Interviewer: The target is a universal stress protein from Luteibacter: MFHHLLVATGSHPRSFRAVCAGLRLAWCTGIPVTILFVVDVSPSGGPASQGSSRDAIAAGERLFARARRIAASLRIGCTCRYGFGSDADSVIAEAMATQDCDLLVLPPPPITKPAAREAGCDV

The starting design is a 76-residue minibinder: MYEFEKFIVDPSIEIDKKGRKIGVIKVREKKDPDGVTPFQVIIKNEKEFEKFLKEVKESLSDENDKKFEKLTKKYQ

How does it sit?

Designer: Its third strand pairs with the target strand carrying L104 and L106. Its first helix covers target L25, its second lies against target W27, I70 and L74, and acidic side chains meet target arginines. All structures here are predictions, and every verdict on binding is computed from them, not measured.

Interviewer: The opening round makes T37V and S59R. Binder T37 rests on target A18, and S59 on R24, L25 and C28.

Designer: It ranks worse than the start, which remains our reference. Valine adds target R17 and A21, while arginine leaves R24 and L25 for T29 and a hydrogen bond to C28's backbone. Arginine may be too long for that spot.

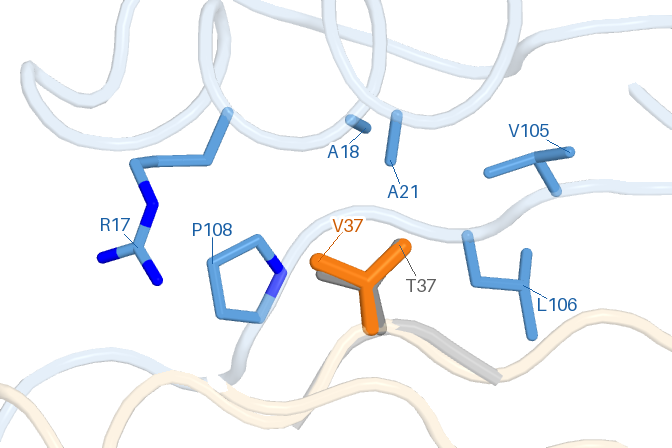
T37V near target R17, A18 and A21, with the old side chain gray, the new one orange and target residues blue. Dashes in these pictures mark polar contacts in a single prediction; a bond that most other predictions lack is treated as absent in the text.

Interviewer: What about D32E with F68K? D32 forms salt bridges with target R14 and R17; F68 nestles among target C20, R24, W27 and L74.

Designer: Predicted binding is far worse, with no reliable placement. Lysine would put a positive charge in a largely greasy site beside an arginine, though D32E could contribute.

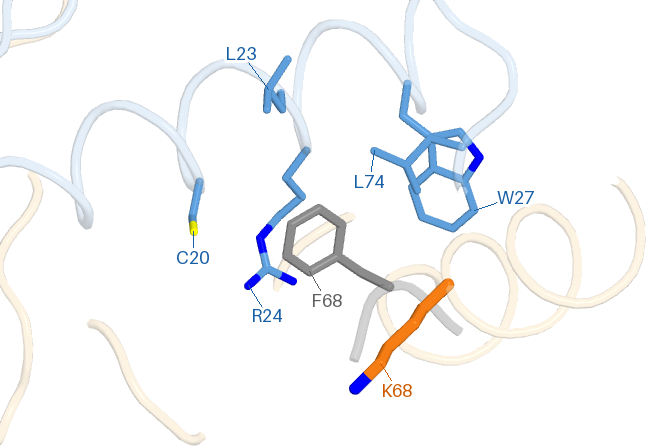
F68K overlaid on the reference pose, among target C20, R24, W27 and L74.

Interviewer: Next come V36F, S59Y and F68M. V36 only grazes the target's prolines 107 to 109.

Designer: This ranks far worse, and the model cannot settle on an arrangement. Methionine is hydrophobic but lacks a flat ring, and tyrosine may crowd serine's site.

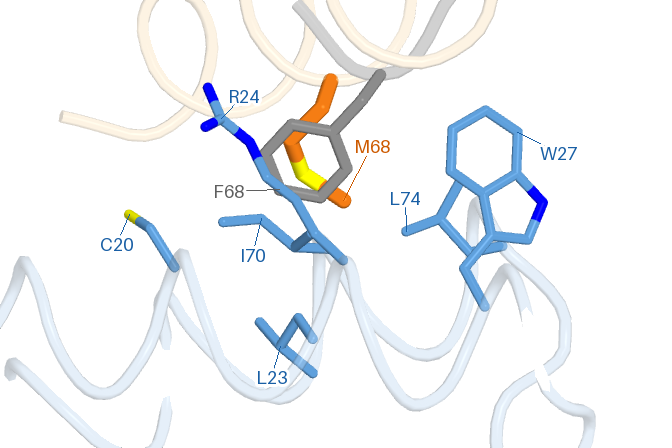
F68M beside target C20, R24, W27 and L74.

Interviewer: And F39L, S59G and Y75M? F39 touches target A21, L25 and V105; Y75 lies on target R69 and I70.

Designer: The design is predicted to bind far worse. Leucine keeps only V105 and glycine hardly reaches the target, while methionine adds S73. Lost packing at 39 and 59 is plausible, and glycine may also loosen the helix.

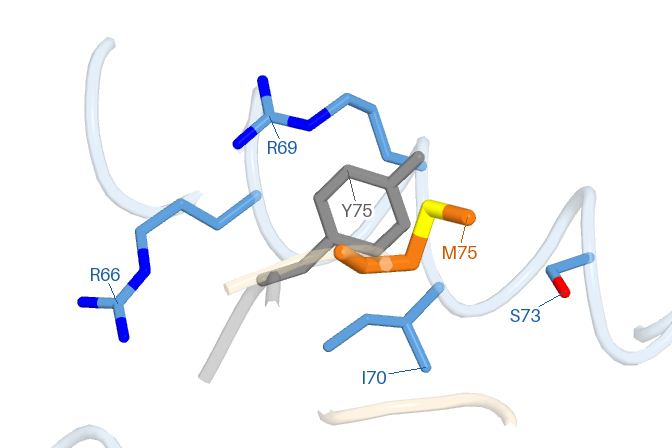
Y75M near target R69, I70 and S73.

Interviewer: How do E29R, V41L and K67G fare? E29 brushes target R17, V41 brushes D102 and L103, and K67 leans on W27.

Designer: They rank far worse, without a trustworthy pose. Arginine could repel target R17, and glycine gives up the tryptophan contact, but the causes can't be separated.

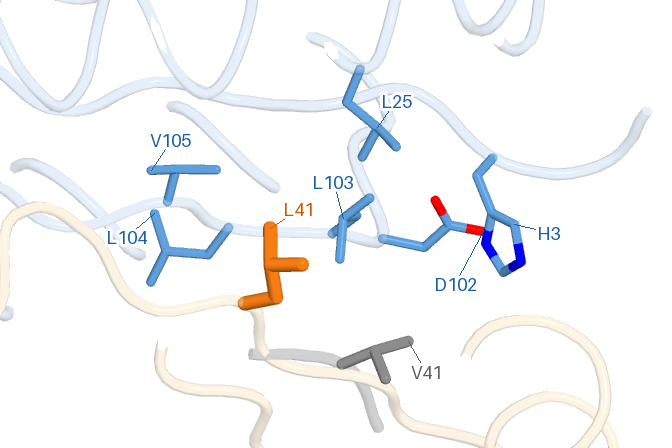
V41L superimposed on the reference pose, near target D102, L103 and L104.

Interviewer: Take V41I, E55L and Q76Y. E55 touches target T29; Q76 touches C20 and hydrogen-bonds to R66 through a backbone atom.

Designer: The ranking is about unchanged. Leucine keeps T29, tyrosine trades R66 for I70, and isoleucine skims the target. The strand pairing slides two residues, putting binder Q40 opposite target L106 and binder I42 opposite L104, so gains may offset losses.

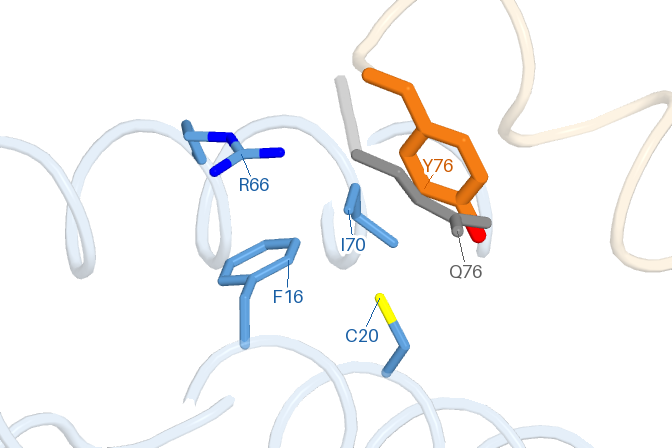
Q76Y among target F16, C20, R66 and I70.

Interviewer: Now S59E, N64I and K67L, where N64 sits against target C28.

Designer: Far worse in rank, with no dependable complex. Serine has again been replaced by something larger, although the other mutations also alter the surface facing target W27 and C28.

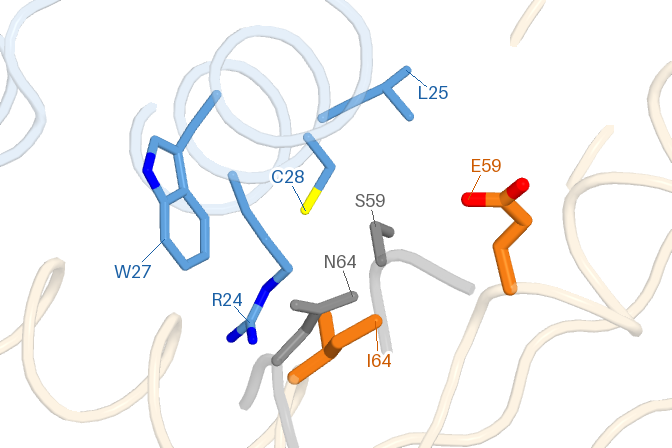
S59E and N64I overlaid on the reference pose, near target R24, W27 and C28.

Interviewer: T37V returns with V56I and L71K. V56 covers target L25; L71 touches W27 and L74, with a backbone hydrogen bond to S73.

Designer: Predicted binding stays about level. Valine reaches target R17, A18 and P108, and both other positions keep their partners, lysine probably using its hydrocarbon stem. That points suspicion toward S59R in the opening round.

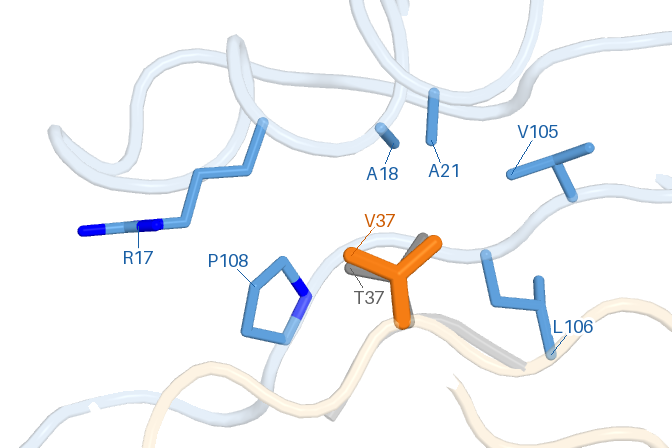
T37V beside target R17, A18 and P108.

Interviewer: What of K67R and Y75F, facing target W27 and the R69 and I70 patch respectively?

Designer: They rank much like the reference. Arginine still lies on W27, and phenylalanine holds the patch and adds S73. The tyrosine hydroxyl seems dispensable.

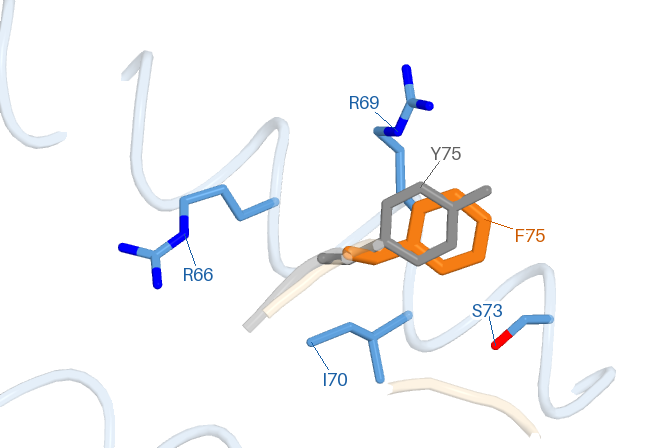
Y75F near target R69, I70 and S73.

Interviewer: Then D32N, E69N and Y75M. Like D32, binder E69 makes a salt bridge, in its case to target R24.

Designer: There is little change in rank. Both asparagines lose the bridges, methionine keeps R69 and I70, and the strand slides as before. Those charge pairs look optional, at least in the shifted pose.

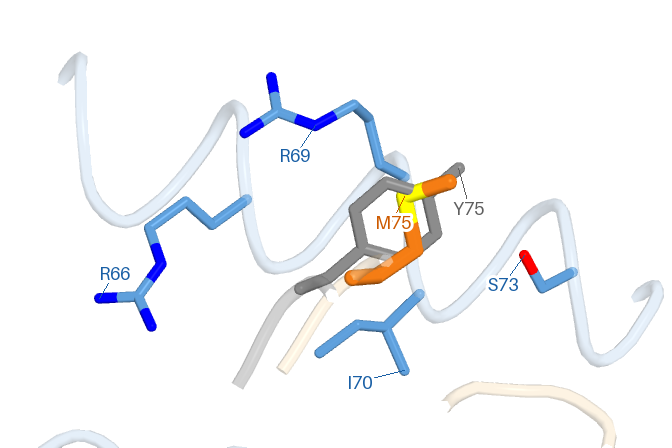
Y75M alongside target R69 and I70.

Interviewer: Consider F52I, K67L and F68L. F52 spans target L25 and L103.

Designer: This one is predicted to bind far worse, and the strand slides. L67 keeps target W27, but I52 loses L25, and L68 loses W27 and L74. The smaller side chains apparently cannot span what the rings did.

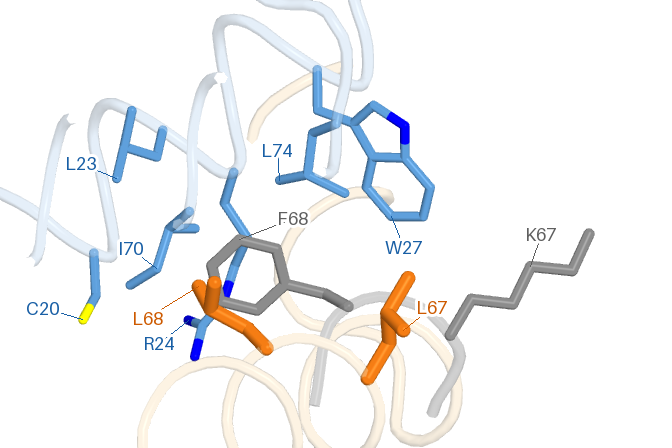
F68L and K67L near target C20, R24, W27 and L74.

Interviewer: And V56S with T72Q? T72 sits against target I70 and L74.

Designer: The pair ranks far worse and yields no convincing placement. Both old residues meet hydrophobic partners, which a small polar serine and a long polar glutamine may suit poorly.

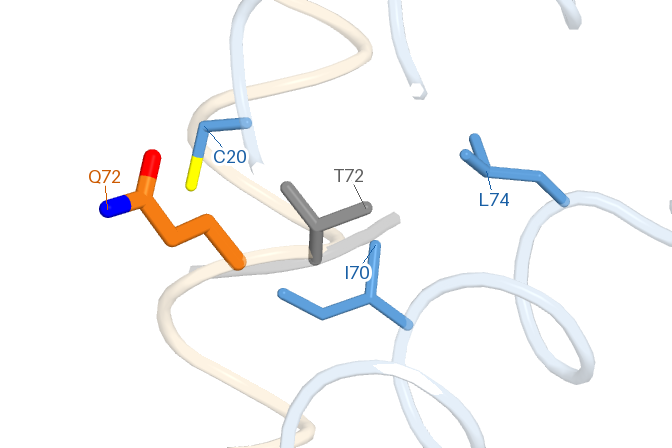
T72Q placed on the reference pose, beside target C20, I70 and L74.

Interviewer: Next, F7D, I42V and E48Q. F7 just reaches target R24, I42 just reaches D102, and E48 touches F2.

Designer: It ranks far worse, and the binder moves. D7 gains a salt bridge to target R17 as D32 loses its own, Q48 meets target M1, and V42 has no lasting partner. Removing F7 might disturb the binder's own core.

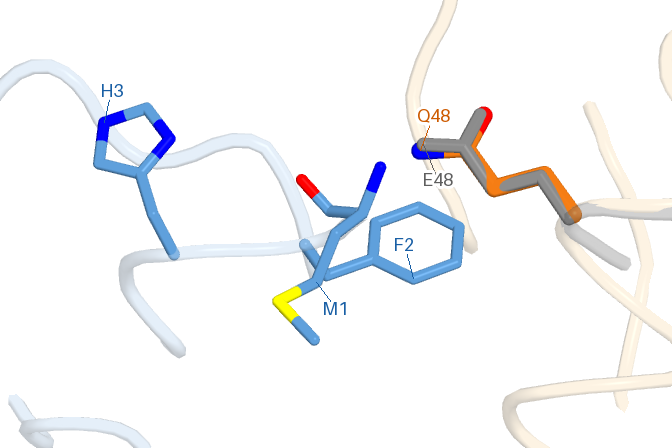
E48Q near target M1, F2 and H3.

Interviewer: What about D34G, G35A and F68Q? D34 has a backbone hydrogen bond with target R14, and G35 grazes R14 and P108.

Designer: Predicted binding is far worse, and the pose is uncertain. Every replacement of F68 has accompanied a large drop, suggesting the ring matters, though it never changes alone.

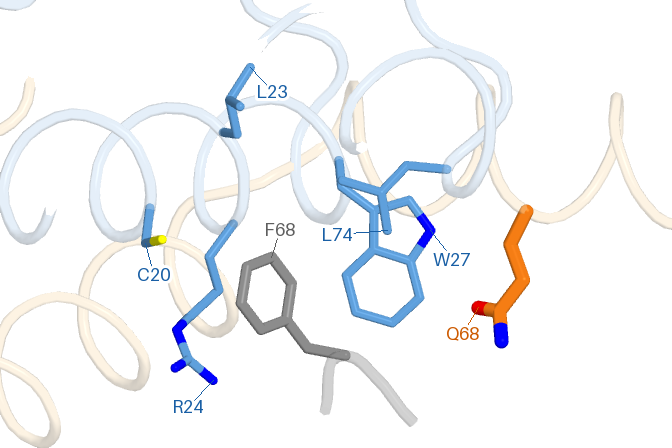
F68Q overlaid on the reference pose, among target C20, R24, W27 and L74.

Interviewer: Suppose the mutations are G35Q, V36M and E48H: two marginal loop positions and the partner of target F2.

Designer: The rank holds roughly steady. Histidine meets target M1 and H3, glutamine remains marginal, and methionine makes no consistent contact. Binder D34 and T37 lose their contacts too, so this loop probably contributes little.

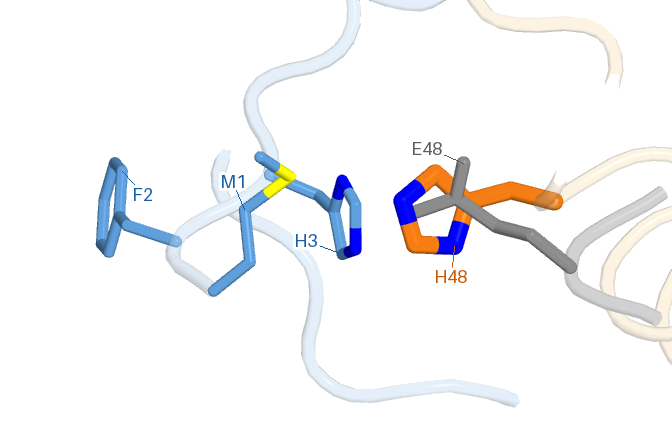
E48H beside target M1, F2 and H3.

Interviewer: How about D34E and Y75E, facing target R14 and the R69 and I70 patch?

Designer: They rank about the same. E34 keeps its hydrogen bond. E75 retains the packing, adding a salt bridge to target R69 and a backbone hydrogen bond with R66. The cost of shedding water may cancel those gains.

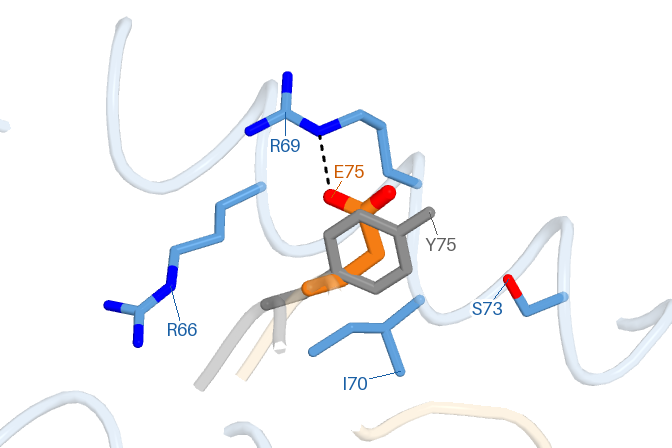
Y75E near target R66, R69 and I70.

Interviewer: Now P38L and Q40E. P38 touches target L106 and pairs with its backbone; Q40 pairs with target L104.

Designer: This ranks better and becomes the reference. Both keep the same partners, so contacts don't explain the gain. Leucine has the backbone NH that proline lacks and may make a better strand, but neither mutation is tested alone.

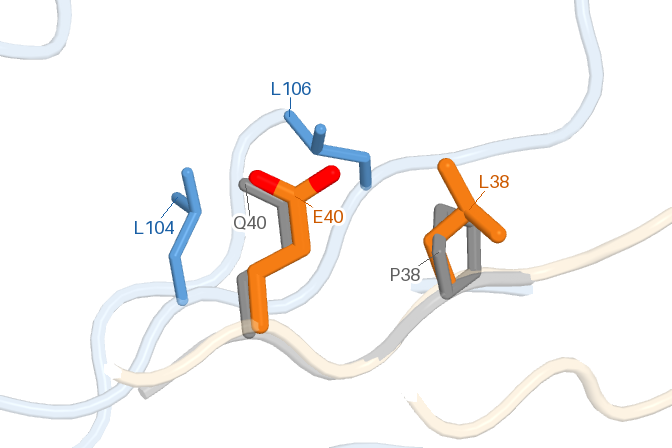
P38L and Q40E alongside target L104 and L106.

Interviewer: On that new reference, what do F7H, E40I and T72V do? F7 skims target R24, E40 pairs with L104, and T72 touches I70 and L74.

Designer: They are predicted to bind far worse, so none is kept. H7 stays marginal and I40 adds packing against target L104 and L106. However, V72 loses L74, and binder L71 and Q76 lose contacts too. The second helix may sit less well, or the fold may miss F7.

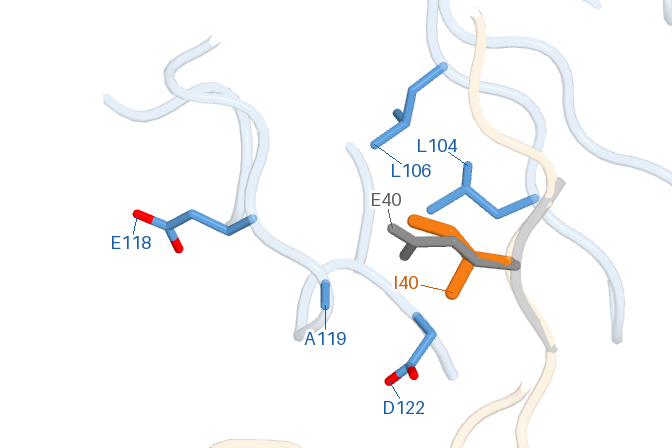
E40I beside target L104 and L106.

Interviewer: And F4L, F39Y and V41I? F4 has no regular partner, F39 touches target A21, L25 and V105, and V41 now touches target F2.

Designer: The design ranks better, and all three carry forward. Tyrosine keeps A21 and V105, isoleucine lightly meets L25, L104 and V105, and L4 still has no stable contact. These contacts offer no clear explanation, and V41I earlier appeared in a neutral round.

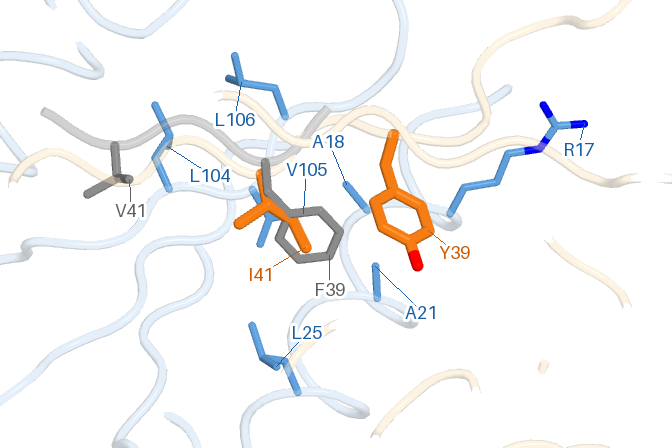
F39Y and V41I near target A21, L25 and V105, with the old binder laid onto the new pose.

Interviewer: Which design is best overall?

Designer: That one, carrying F4L, P38L, F39Y, Q40E and V41I: MYELEKFIVDPSIEIDKKGRKIGVIKVREKKDPDGVTLYEIIIKNEKEFEKFLKEVKESLSDENDKKFEKLTKKYQ

It ranks far better than the start, with a confidently predicted interface. Its strand has the shifted pairing: binder E40, I42 and K44 face target L106, L104 and D102.

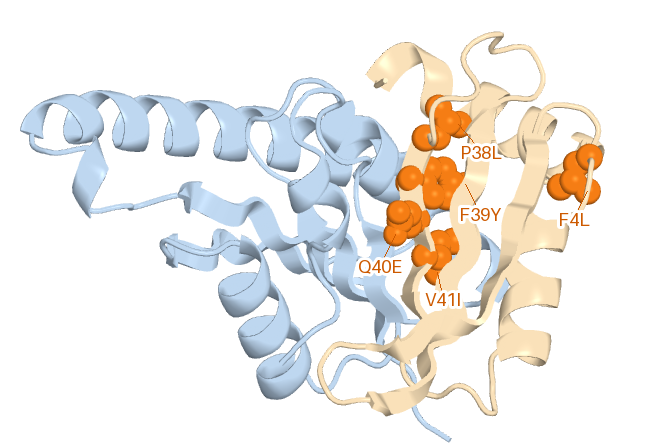
The whole final complex, target pale blue and binder pale orange, with side chains changed from the start as orange spheres.

Interviewer: So what does this target want?

Designer: The predictions favor a proline-free binder strand paired along target D102 to L106, with an aromatic at 39 over target A21 and V105. On the binder's helices, they favor phenylalanine at 52 against target L103 and at 68 among target C20, R24, W27 and L74. Position 56 suits a branched hydrophobe against target L25, 59 a small serine, 67 lysine or arginine against target W27, and 72 threonine against target I70 and L74.

Binder positions 32 to 37 and 75 look more forgiving, and extra salt bridges bring no evident gain. The predictions argue against bulk at 59, glycine in the helices, and replacing F7 or the interface rings at 39, 52 and 68. The swap to tyrosine at 39 is the exception. Since mutations always come in groups, each preference remains an inference.